The target is a bacterial inhibitor of cysteine peptidases, from Pseudomonadota. An 82-residue minibinder sits on a site spanning several of its strands, a short helical turn and a loop.

Target sequence: MSDRVVTRNDQGRTITVQTGDAIVLRIEENLSTGYNWDIAAESGPVLALQHSEHVAATGGLMGCSGMRLLHFVAQAPGSQPIRLQLRRPWDPPNQAIDQFSVTVVVN

Starting binder: DYYYYYYYLYYFANRQLRRFARRNPKYRNLDPRFRRQFKRDFIIIIQSPEGREIFLKASPRQRERIFRRFLNQYYRQYRVRQ

Predicted complex (target, then binder):
């Protein structure tokens, strides 16, 4: 079992992993602005979302920025997208200010 | 005042979690780590400049609606471990 790290540099790409691999998506967010990353739609048998957490940036206090970490396991062969939207809880559902997507192919 | 508002939000979040647990089984056995992270993130988000303004002007029902939206978002991301 190996970890695959996904970041903003992977935006719009297709990544390939093996069944049983762990995938960690890291993406910056600043909760003090009210904006946080939400999974737009997560369904399907290929990826299992295990855990989501916010981690403060190491050594940085500017703007209270940090990282959203999403932990997946590739549980079955196939193809599945990961789609995220940057929103605030009080905004209407369709008013994201940023988006992130990647397609994961599991062998 | 920062400390007063912080304690209000902390108390509010705890009350809402208890209320939702009474009404909906999916919120009754939330992992302690989930509860801590959710409350921490909720409080930070609501203390943002616009969040503070929106929340302070909101009716009790509107505050509850904002809380519910965020709780549901977090639940979708954490329920795998339950």
């Amino acid at each position: 079992m190996s970890d695959r790290v996904v970041t903003r540099n992977d935006q719009g790409r297709t990544i390939t992993v093996q069944t049983g691999d762990a995938i960690v998506l890291r993406i910056e967010e600043n909760l003090s602005t009210g904006y946080n990353w939400d999974i737009a739609a997560e369904s399907g048998p290929v990826l299992a979302l295990q855990h989501s957490e916010h981690v403060a940036a190491t050594g940085g206090l500017m703007g209270c920025s940090g990282m959203r970490l999403l932990h997946f396991v590739a549980q079955a062969p196939g193809s599945q997208p990961i789609r995220l939207q940057l929103r605030r809880p009080w905004d209407p559902p369709n008013q994201a200010i940023d988006q992130f997507s990647v397609t994961v192919v599991v062998n | 005042d920062y400390y007063y508002y912080y304690y209000y939000l902390y108390y509010f979040a705890n009350r809402q979690l208890r209320r939702f647990a009474r009404r909906n089984p999916k919120y009754r056995n939330l992992d302690p780590r989930f509860r801590r992270q959710f409350k921490r993130d909720f409080i930070i988000i609501i203390q943002s400049p616009e969040g503070r303004e929106i929340f302070l002007k909101a009716s009790p029902r509107q505050r509850e609606r904002i809380f519910r939206r965020f709780l549901n978002q977090y639940y979708r991301q954490y329920r795998v471990r339950q």

All structures and binding outcomes here are predictions from modelled complexes, not measurements. Each mutant is built from, and compared with, the best binder so far, called the working design.

## Mutant 1: E50D

The binder's Glu50, in helix 3, forms a salt bridge with target Arg88. Does E50D improve predicted binding?

No, predicted binding falls. Asp50 keeps the bridge, but contacts with target Trp90, Glu53 and Ser52 are lost elsewhere. The shorter side chain may pull the binder slightly out of position.

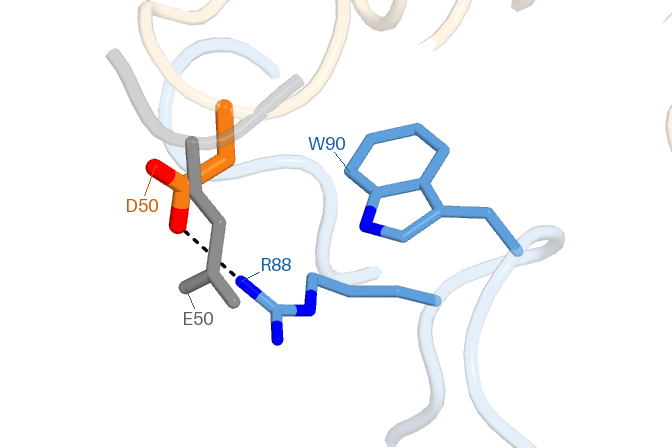
E50D near target Arg88 and Trp90, with the old side chain gray, the new one orange and target residues blue. Each close-up shows one of several predicted models, with close polar atoms joined by dashes; the text goes by what most predictions agree on, which may be fewer bonds.

## Mutant 2: Q37E, D41N, R68E, F70L

The binder's Gln37 grazes the target and its Arg68 has no steady contact. Its Asp41 meets target Leu31 and Arg68, while its Phe70 rests on target Asn36 and Pro89. Would this mutant be expected to bind less well?

Yes, far less well, with no reliable pose. Losing Asp41's charge or Phe70's ring could matter, but the changes cannot be separated here.

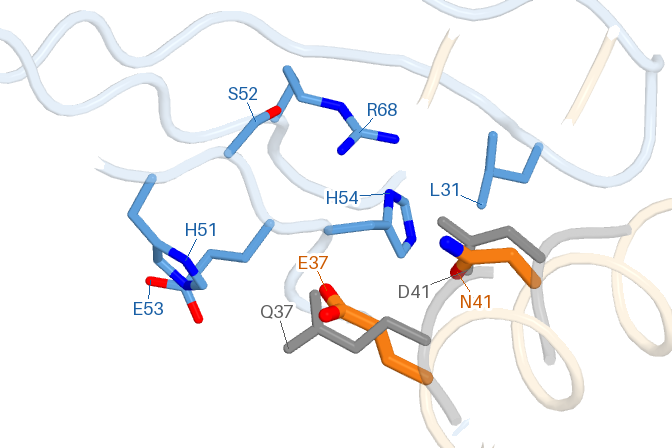
D41N and Q37E near target Leu31, His51, Glu53 and Arg68.

## Mutant 3: D41F, I44V, I46L, E50D

The binder's Asp41 and Ile44 lie against target Leu31, and its Ile46 against target Trp90. Its Asp41 and Glu50 also pair with target arginines. Is the predicted result a better or a worse binder?

A much worse one, with no convincing placement. Reshaping several neighbouring contacts may spoil the fit of helix 2.

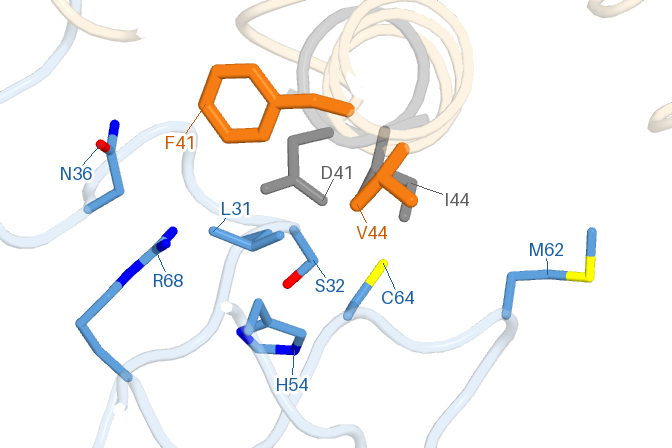
D41F and I44V near target Leu31, Ser32 and Arg68.

## Mutant 4: Q73R

The binder's Gln73, in helix 4, hydrogen-bonds to target Asn36 and touches target Asp38. Does Q73R raise predicted affinity?

No, it lowers it. Arg73 keeps the hydrogen bond and gains a salt bridge to target Asp38, but also approaches target Arg87. Repulsion between the positive charges may outweigh the gain.

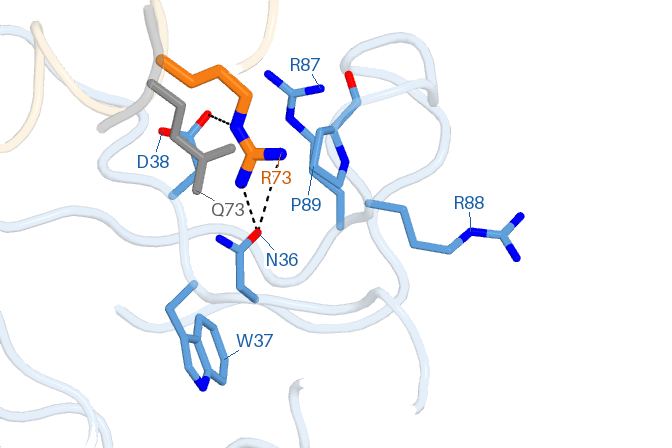
Q73R near target Asn36, Asp38 and Arg87.

## Mutant 5: Y74Q

The binder's Tyr74, in helix 4, hydrogen-bonds to target Arg68. Would Y74Q be expected to weaken binding?

No, it is predicted to bind better, and becomes the working design. Gln74 only brushes target Asn36 and Arg68. The binder's Gln77 gains a hydrogen bond to the backbone of target Ile39, while salt bridges to target Glu53 and Arg68 disappear. Removing the bulky ring may let the helix settle, though the contacts do not clearly explain the improvement.

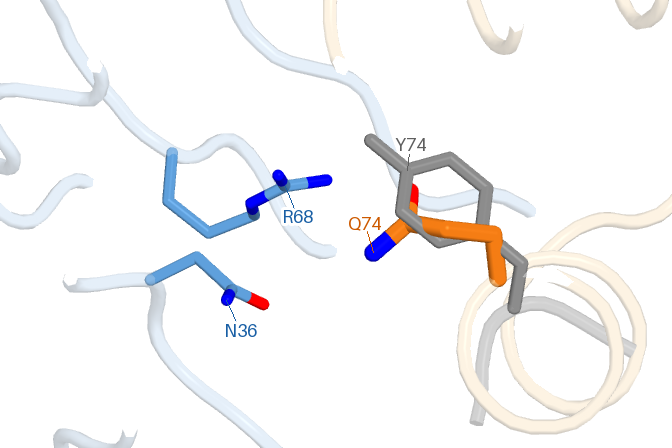
Y74Q near target Asn36 and Arg68.

## Mutant 6: Q77M

The binder's Gln77, at the end of helix 4, hydrogen-bonds to target Ile39 and Ser52. Is Q77M predicted to help or hurt?

Neither; it is comparable, and the working design stays. Met77 loses the side-chain hydrogen bonds but still contacts target Ile39 and pairs backbone to backbone with target Ser52. A polar tip seems dispensable here.

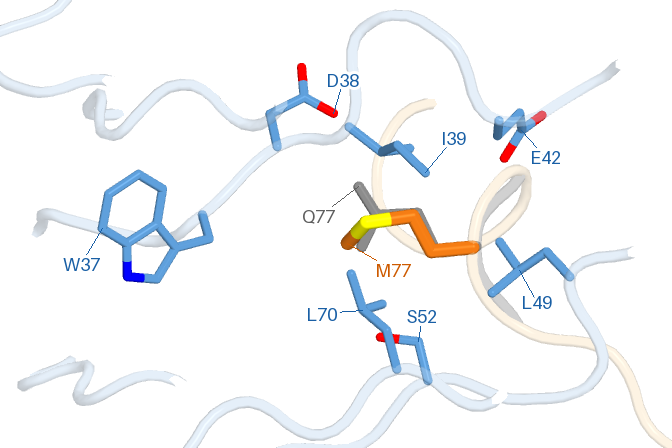
Q77M near target Ile39, Leu49 and Ser52.

## Mutant 7: D41G, E50Q, F70Y, Q73L

These binder positions contact target Leu31, Arg88, Pro89 and Asn36, respectively. Does changing all four improve predicted binding?

No, it drops sharply, and the pose is uncertain. Gln50 cannot form a salt bridge and Leu73 has no polar side chain, but neither can be singled out.

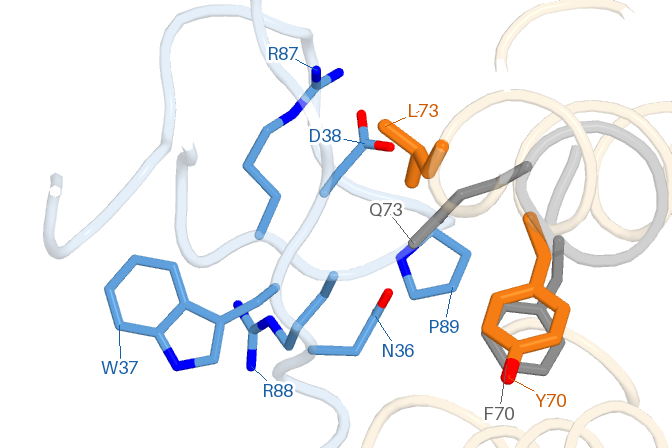
Q73L and F70Y near target Asn36, Asp38 and Pro89.

## Mutant 8: R40K, I45R, E50K, R79K

The binder's Ile45 nestles among target Leu31, Gly34, Asn36, Pro89 and Trp90. Its Arg40, Glu50 and Arg79 reach target His54, Arg88 and Gln50. Would this mutant bind less well in the model?

Yes, far less well, with no dependable pose. Plausibly, Arg45 puts charge into a largely nonpolar patch while Lys50 repels target Arg88.

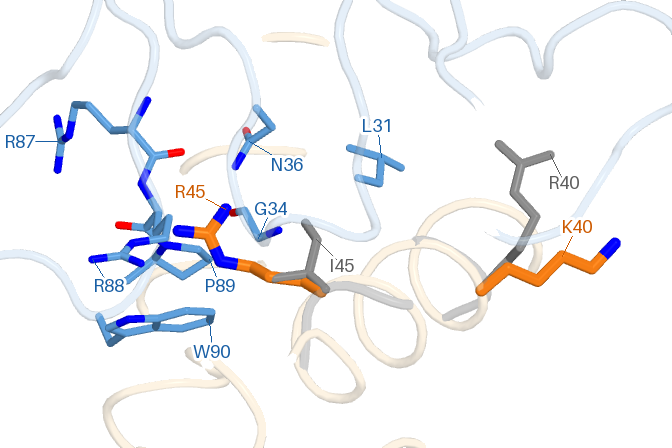
I45R and R40K laid onto the earlier pose, near target Leu31, Pro89 and Trp90.

## Mutant 9: D41Y, I44F, R76Y, R79T

The binder's Asp41 and Ile44 touch target Leu31, its Arg76 pairs with target Asp38, and its Arg79 touches target Gln50. Is the predicted binder better or worse?

Much worse, and it cannot be placed with confidence. The new rings may crowd target Leu31, and Tyr76 cannot keep the salt bridge.

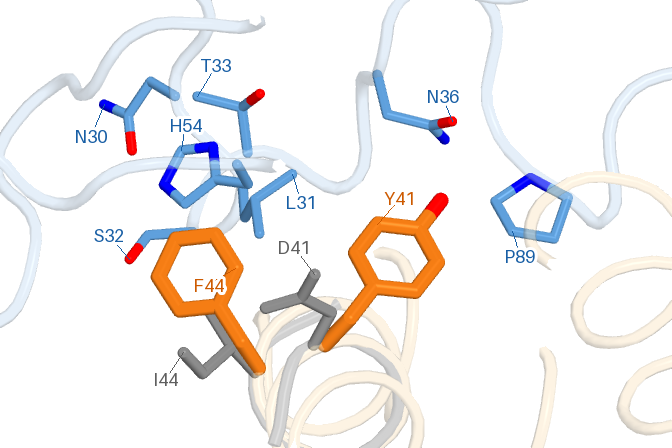
I44F and D41Y laid onto the earlier pose, near target Leu31 and Ser32.

## Mutant 10: F70L

The binder's Phe70, in helix 4, lies against target Pro89. Does F70L strengthen predicted binding?

No, it weakens it greatly, leaving no reliable pose. Aromatic rings stack well on proline, and leucine probably cannot supply that flat surface. This change could also account for mutant 2.

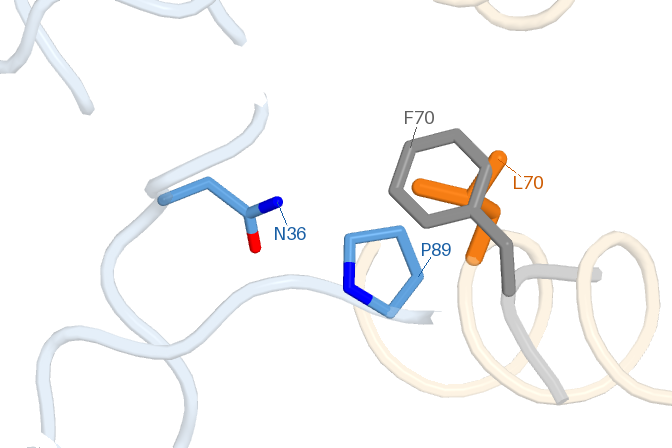
F70L near target Asn36 and Pro89.

## Mutant 11: D41N, I54V, F70L, Q77M

The binder's Asp41, Ile54 and Phe70 touch target Leu31, Trp90 and Pro89, while its Gln77 bonds to target Ile39 and Ser52. Would this combination be expected to bind less well?

Yes, far less well, again without a settled pose. F70L is the likely cause, since it does as much alone.

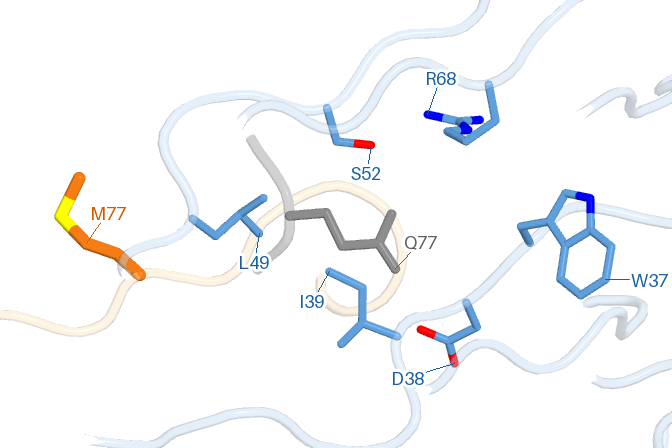
Q77M laid onto the earlier pose, near target Ile39 and Ser52.

## Mutant 12: Y75M

The binder's Tyr75, in helix 4, has no steady target contact. Does Y75M make a better or worse predicted binder?

Neither, so it is not kept. Met75 also stays clear of the target, which probably explains the tolerance, although some contacts shift elsewhere.

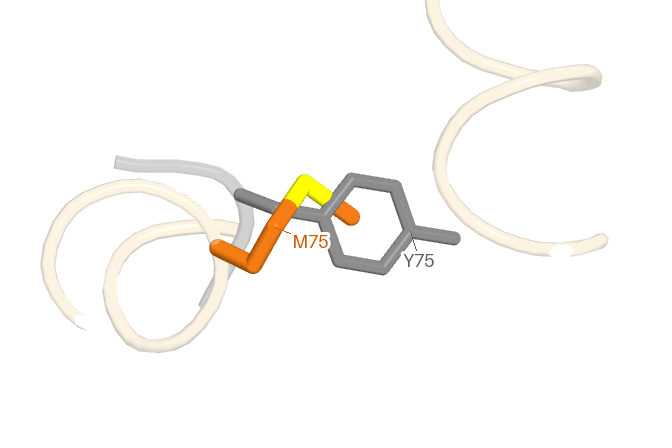
Y75M, with no target residue close enough to draw.

## Mutant 13: I45W, Q73R, Q77M, R79W

The binder's Ile45 sits between target Leu31 and Trp90. Its Gln73, Gln77 and Arg79 meet target Asn36, Ser52 and Gln50. Does predicted binding go up?

No, it falls steeply, and no pose is convincing. Trp45 may be too large for its niche, and Q73R is already unfavorable alone.

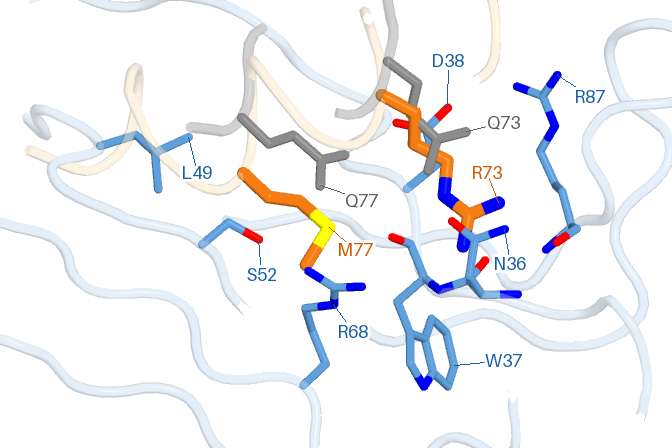
Q77M and Q73R laid onto the earlier pose, near target Asn36, Ser52 and Arg87.

## Mutant 14: G51S, R69K, Q73R, R79Y

The binder's Gly51 grazes target Trp90, and its Arg69 bonds to the backbone of target Asp91. Its Gln73 and Arg79 meet target Asn36 and Gln50. Would predicted binding suffer?

Yes, greatly. Ser51 makes only glancing contact, Lys69 moves onto target Pro89 and Trp90, and Tyr79 loses contact. Arg73 gains bonds but again sits near target Arg87. The binder's Ile45 and Ile54 lose target Pro89 and Trp90, respectively, suggesting that added polar bonds cannot replace this packing.

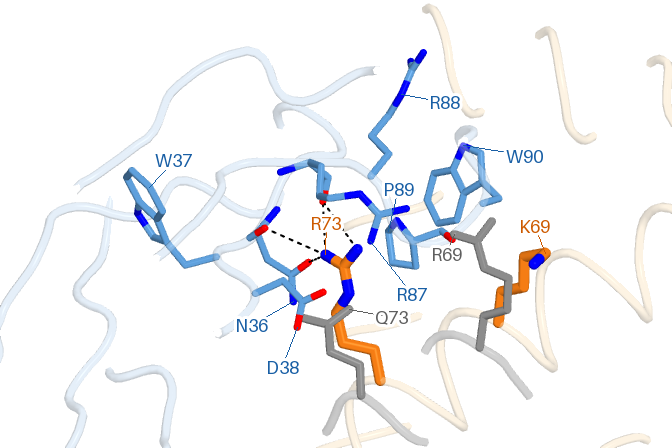
Q73R and R69K near target Asp38, Arg87, Pro89 and Trp90.

## Mutant 15: I46M, I54V, R68E, F70L

The binder's Ile46 and Ile54 flank target Trp90, its Phe70 covers target Pro89, and its Arg68 has no steady partner. Is the predicted binder better or worse?

Much worse, and the pose shifts. Val54 and Leu70 keep their partners, but Met46 does not, and the binder's Ile45 leaves target Gly34, Asn36 and Pro89. Leucine at 70 apparently touches the proline without holding the binder in place, though the other changes may contribute.

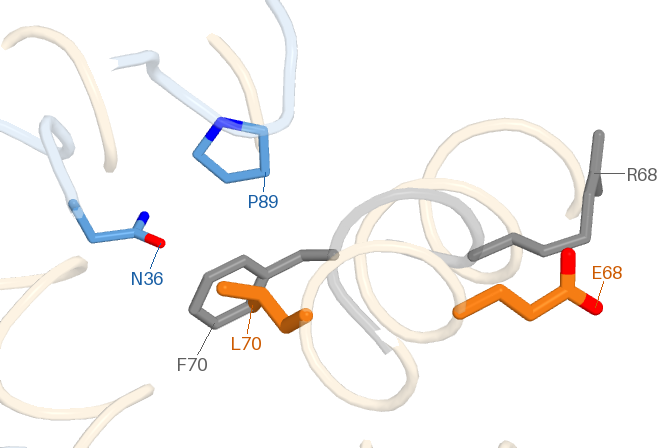
F70L and R68E, with target Asn36 and Pro89.

## Mutant 16: I54V

The binder's Ile54, in helix 3, leans on target Trp90. Does I54V improve predicted binding?

No, it stays about the same, as the working design is retained. Val54 still reaches the tryptophan, so the extra carbon seems unnecessary.

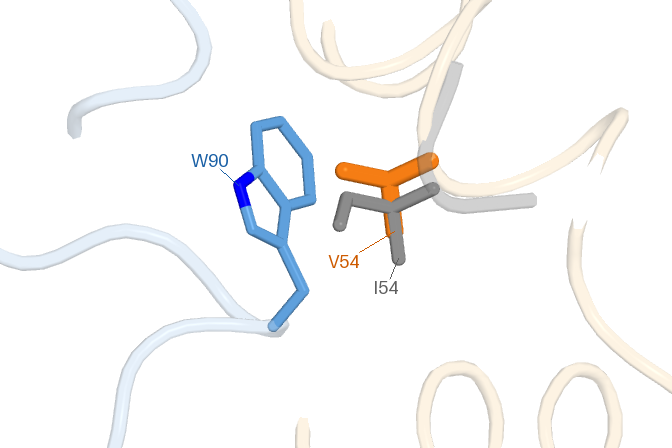
I54V beside target Trp90.

## Mutant 17: R69M

The binder's Arg69, in helix 4, hydrogen-bonds to the backbone of target Asp91. Would R69M be expected to bind less well?

No, about as well, and it is not adopted. Met69 just skims target Pro89, while the binder's Gln74 gains a hydrogen bond to target Asn36. The lost bond seems minor or compensated.

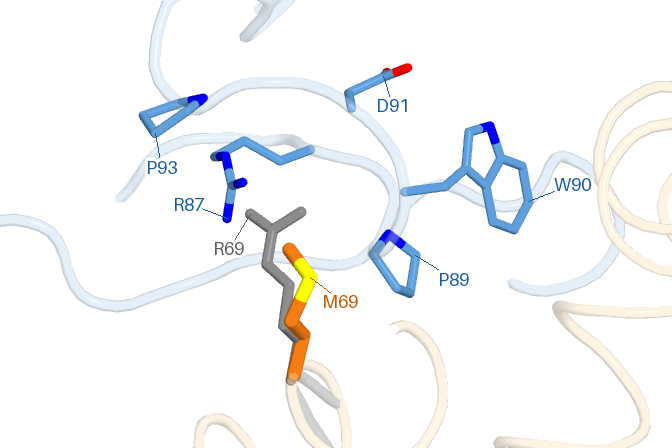
R69M near target Pro89, Trp90 and Asp91.

## Mutant 18: Q37E, I54V, Q77M, R79K

The binder's Gln37 grazes target Glu53, and its Ile54 touches target Trp90. Its Gln77 bonds to target Ile39 and Ser52, and its Arg79, in the tail, touches target Gln50. Is the predicted binder better or worse?

Better, and all four changes enter the working design. Glu37 has no steady contact, and Val54 stays on target Trp90. Met77 keeps the backbone pairing and lies against target Ser52 and Arg68. Lys79 retains target Gln50 and adds a hydrogen bond from its backbone to target His51. The tail may fit the strand better, but I54V and Q77M are each neutral alone, and no single change can take the credit.

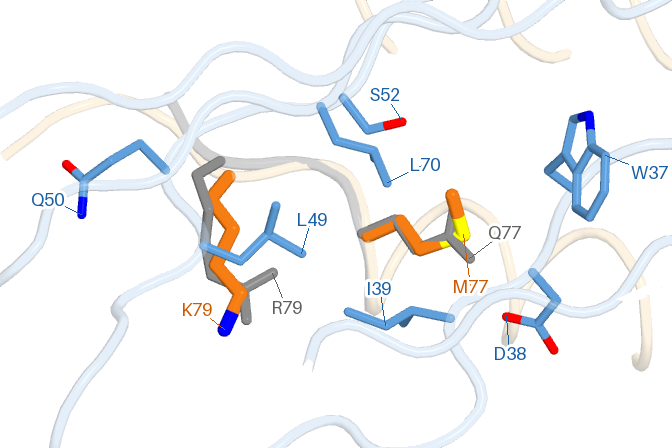
Q77M and R79K near target Ile39, Gln50 and Ser52.

## Mutant 19: I44Q, I45Y, R69G, Y78H

The binder's Ile44 and Ile45 share target Leu31, its Arg69 bonds to the backbone of target Pro89 and Asp91, and its Tyr78 rests on target His51. Does predicted affinity rise?

No, it falls sharply, with no trustworthy pose. Replacing both isoleucines may disrupt the nonpolar packing, and Gly69 may loosen helix 4.

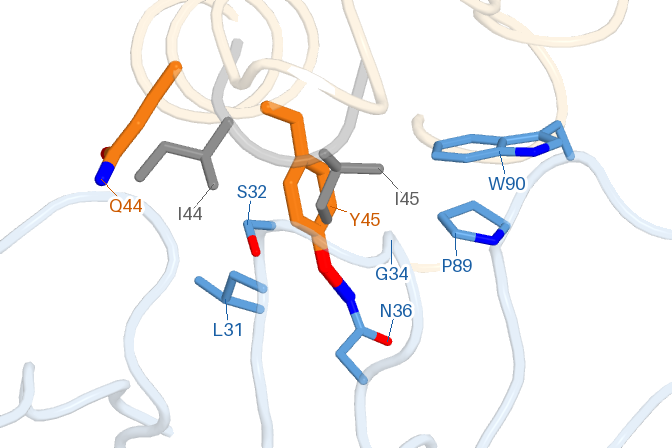
I45Y and I44Q near target Leu31, Pro89 and Trp90.

## What the target wants

The best design is mutant 18, carrying Q37E, I54V, Y74Q, Q77M and R79K. It has a confidently modelled interface and is predicted to bind better than the start.

Final binder: DYYYYYYYLYYFANRQLRRFARRNPKYRNLDPRFRREFKRDFIIIIQSPEGREVFLKASPRQRERIFRRFLNQQYRMYKVRQ

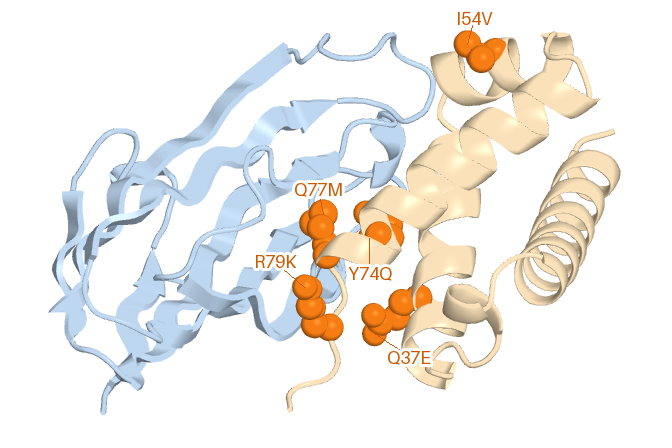
The final complex, with the target pale blue, the binder pale orange and changed side chains as orange spheres.

The predictions favor nonpolar packing on target Leu31, Pro89 and Trp90. Keep phenylalanine at binder position 70, where leucine alone is very costly. The binder's Ile44, Ile45, Ile46 and Ile66 complete this surface, with isoleucine or valine at 54. Every mutant altering 44, 45 or 46 fares far worse, though always alongside other changes.

Along the target's strands, the predictions favor a neutral hydrogen-bonding glutamine at binder position 73, and glutamine over tyrosine at 74. The binder's Arg76 complements target Asp38 and Glu42. Its Met77, Tyr78 and Lys79 follow target Gln50 to Ser52, partly through backbone bonds. Binder positions 69 and 75 tolerate methionine.

The predictions argue against shortening the binder's Glu50 to aspartate, placing a positive charge beside target Arg87 and, less certainly, putting bulky or charged residues at binder position 45.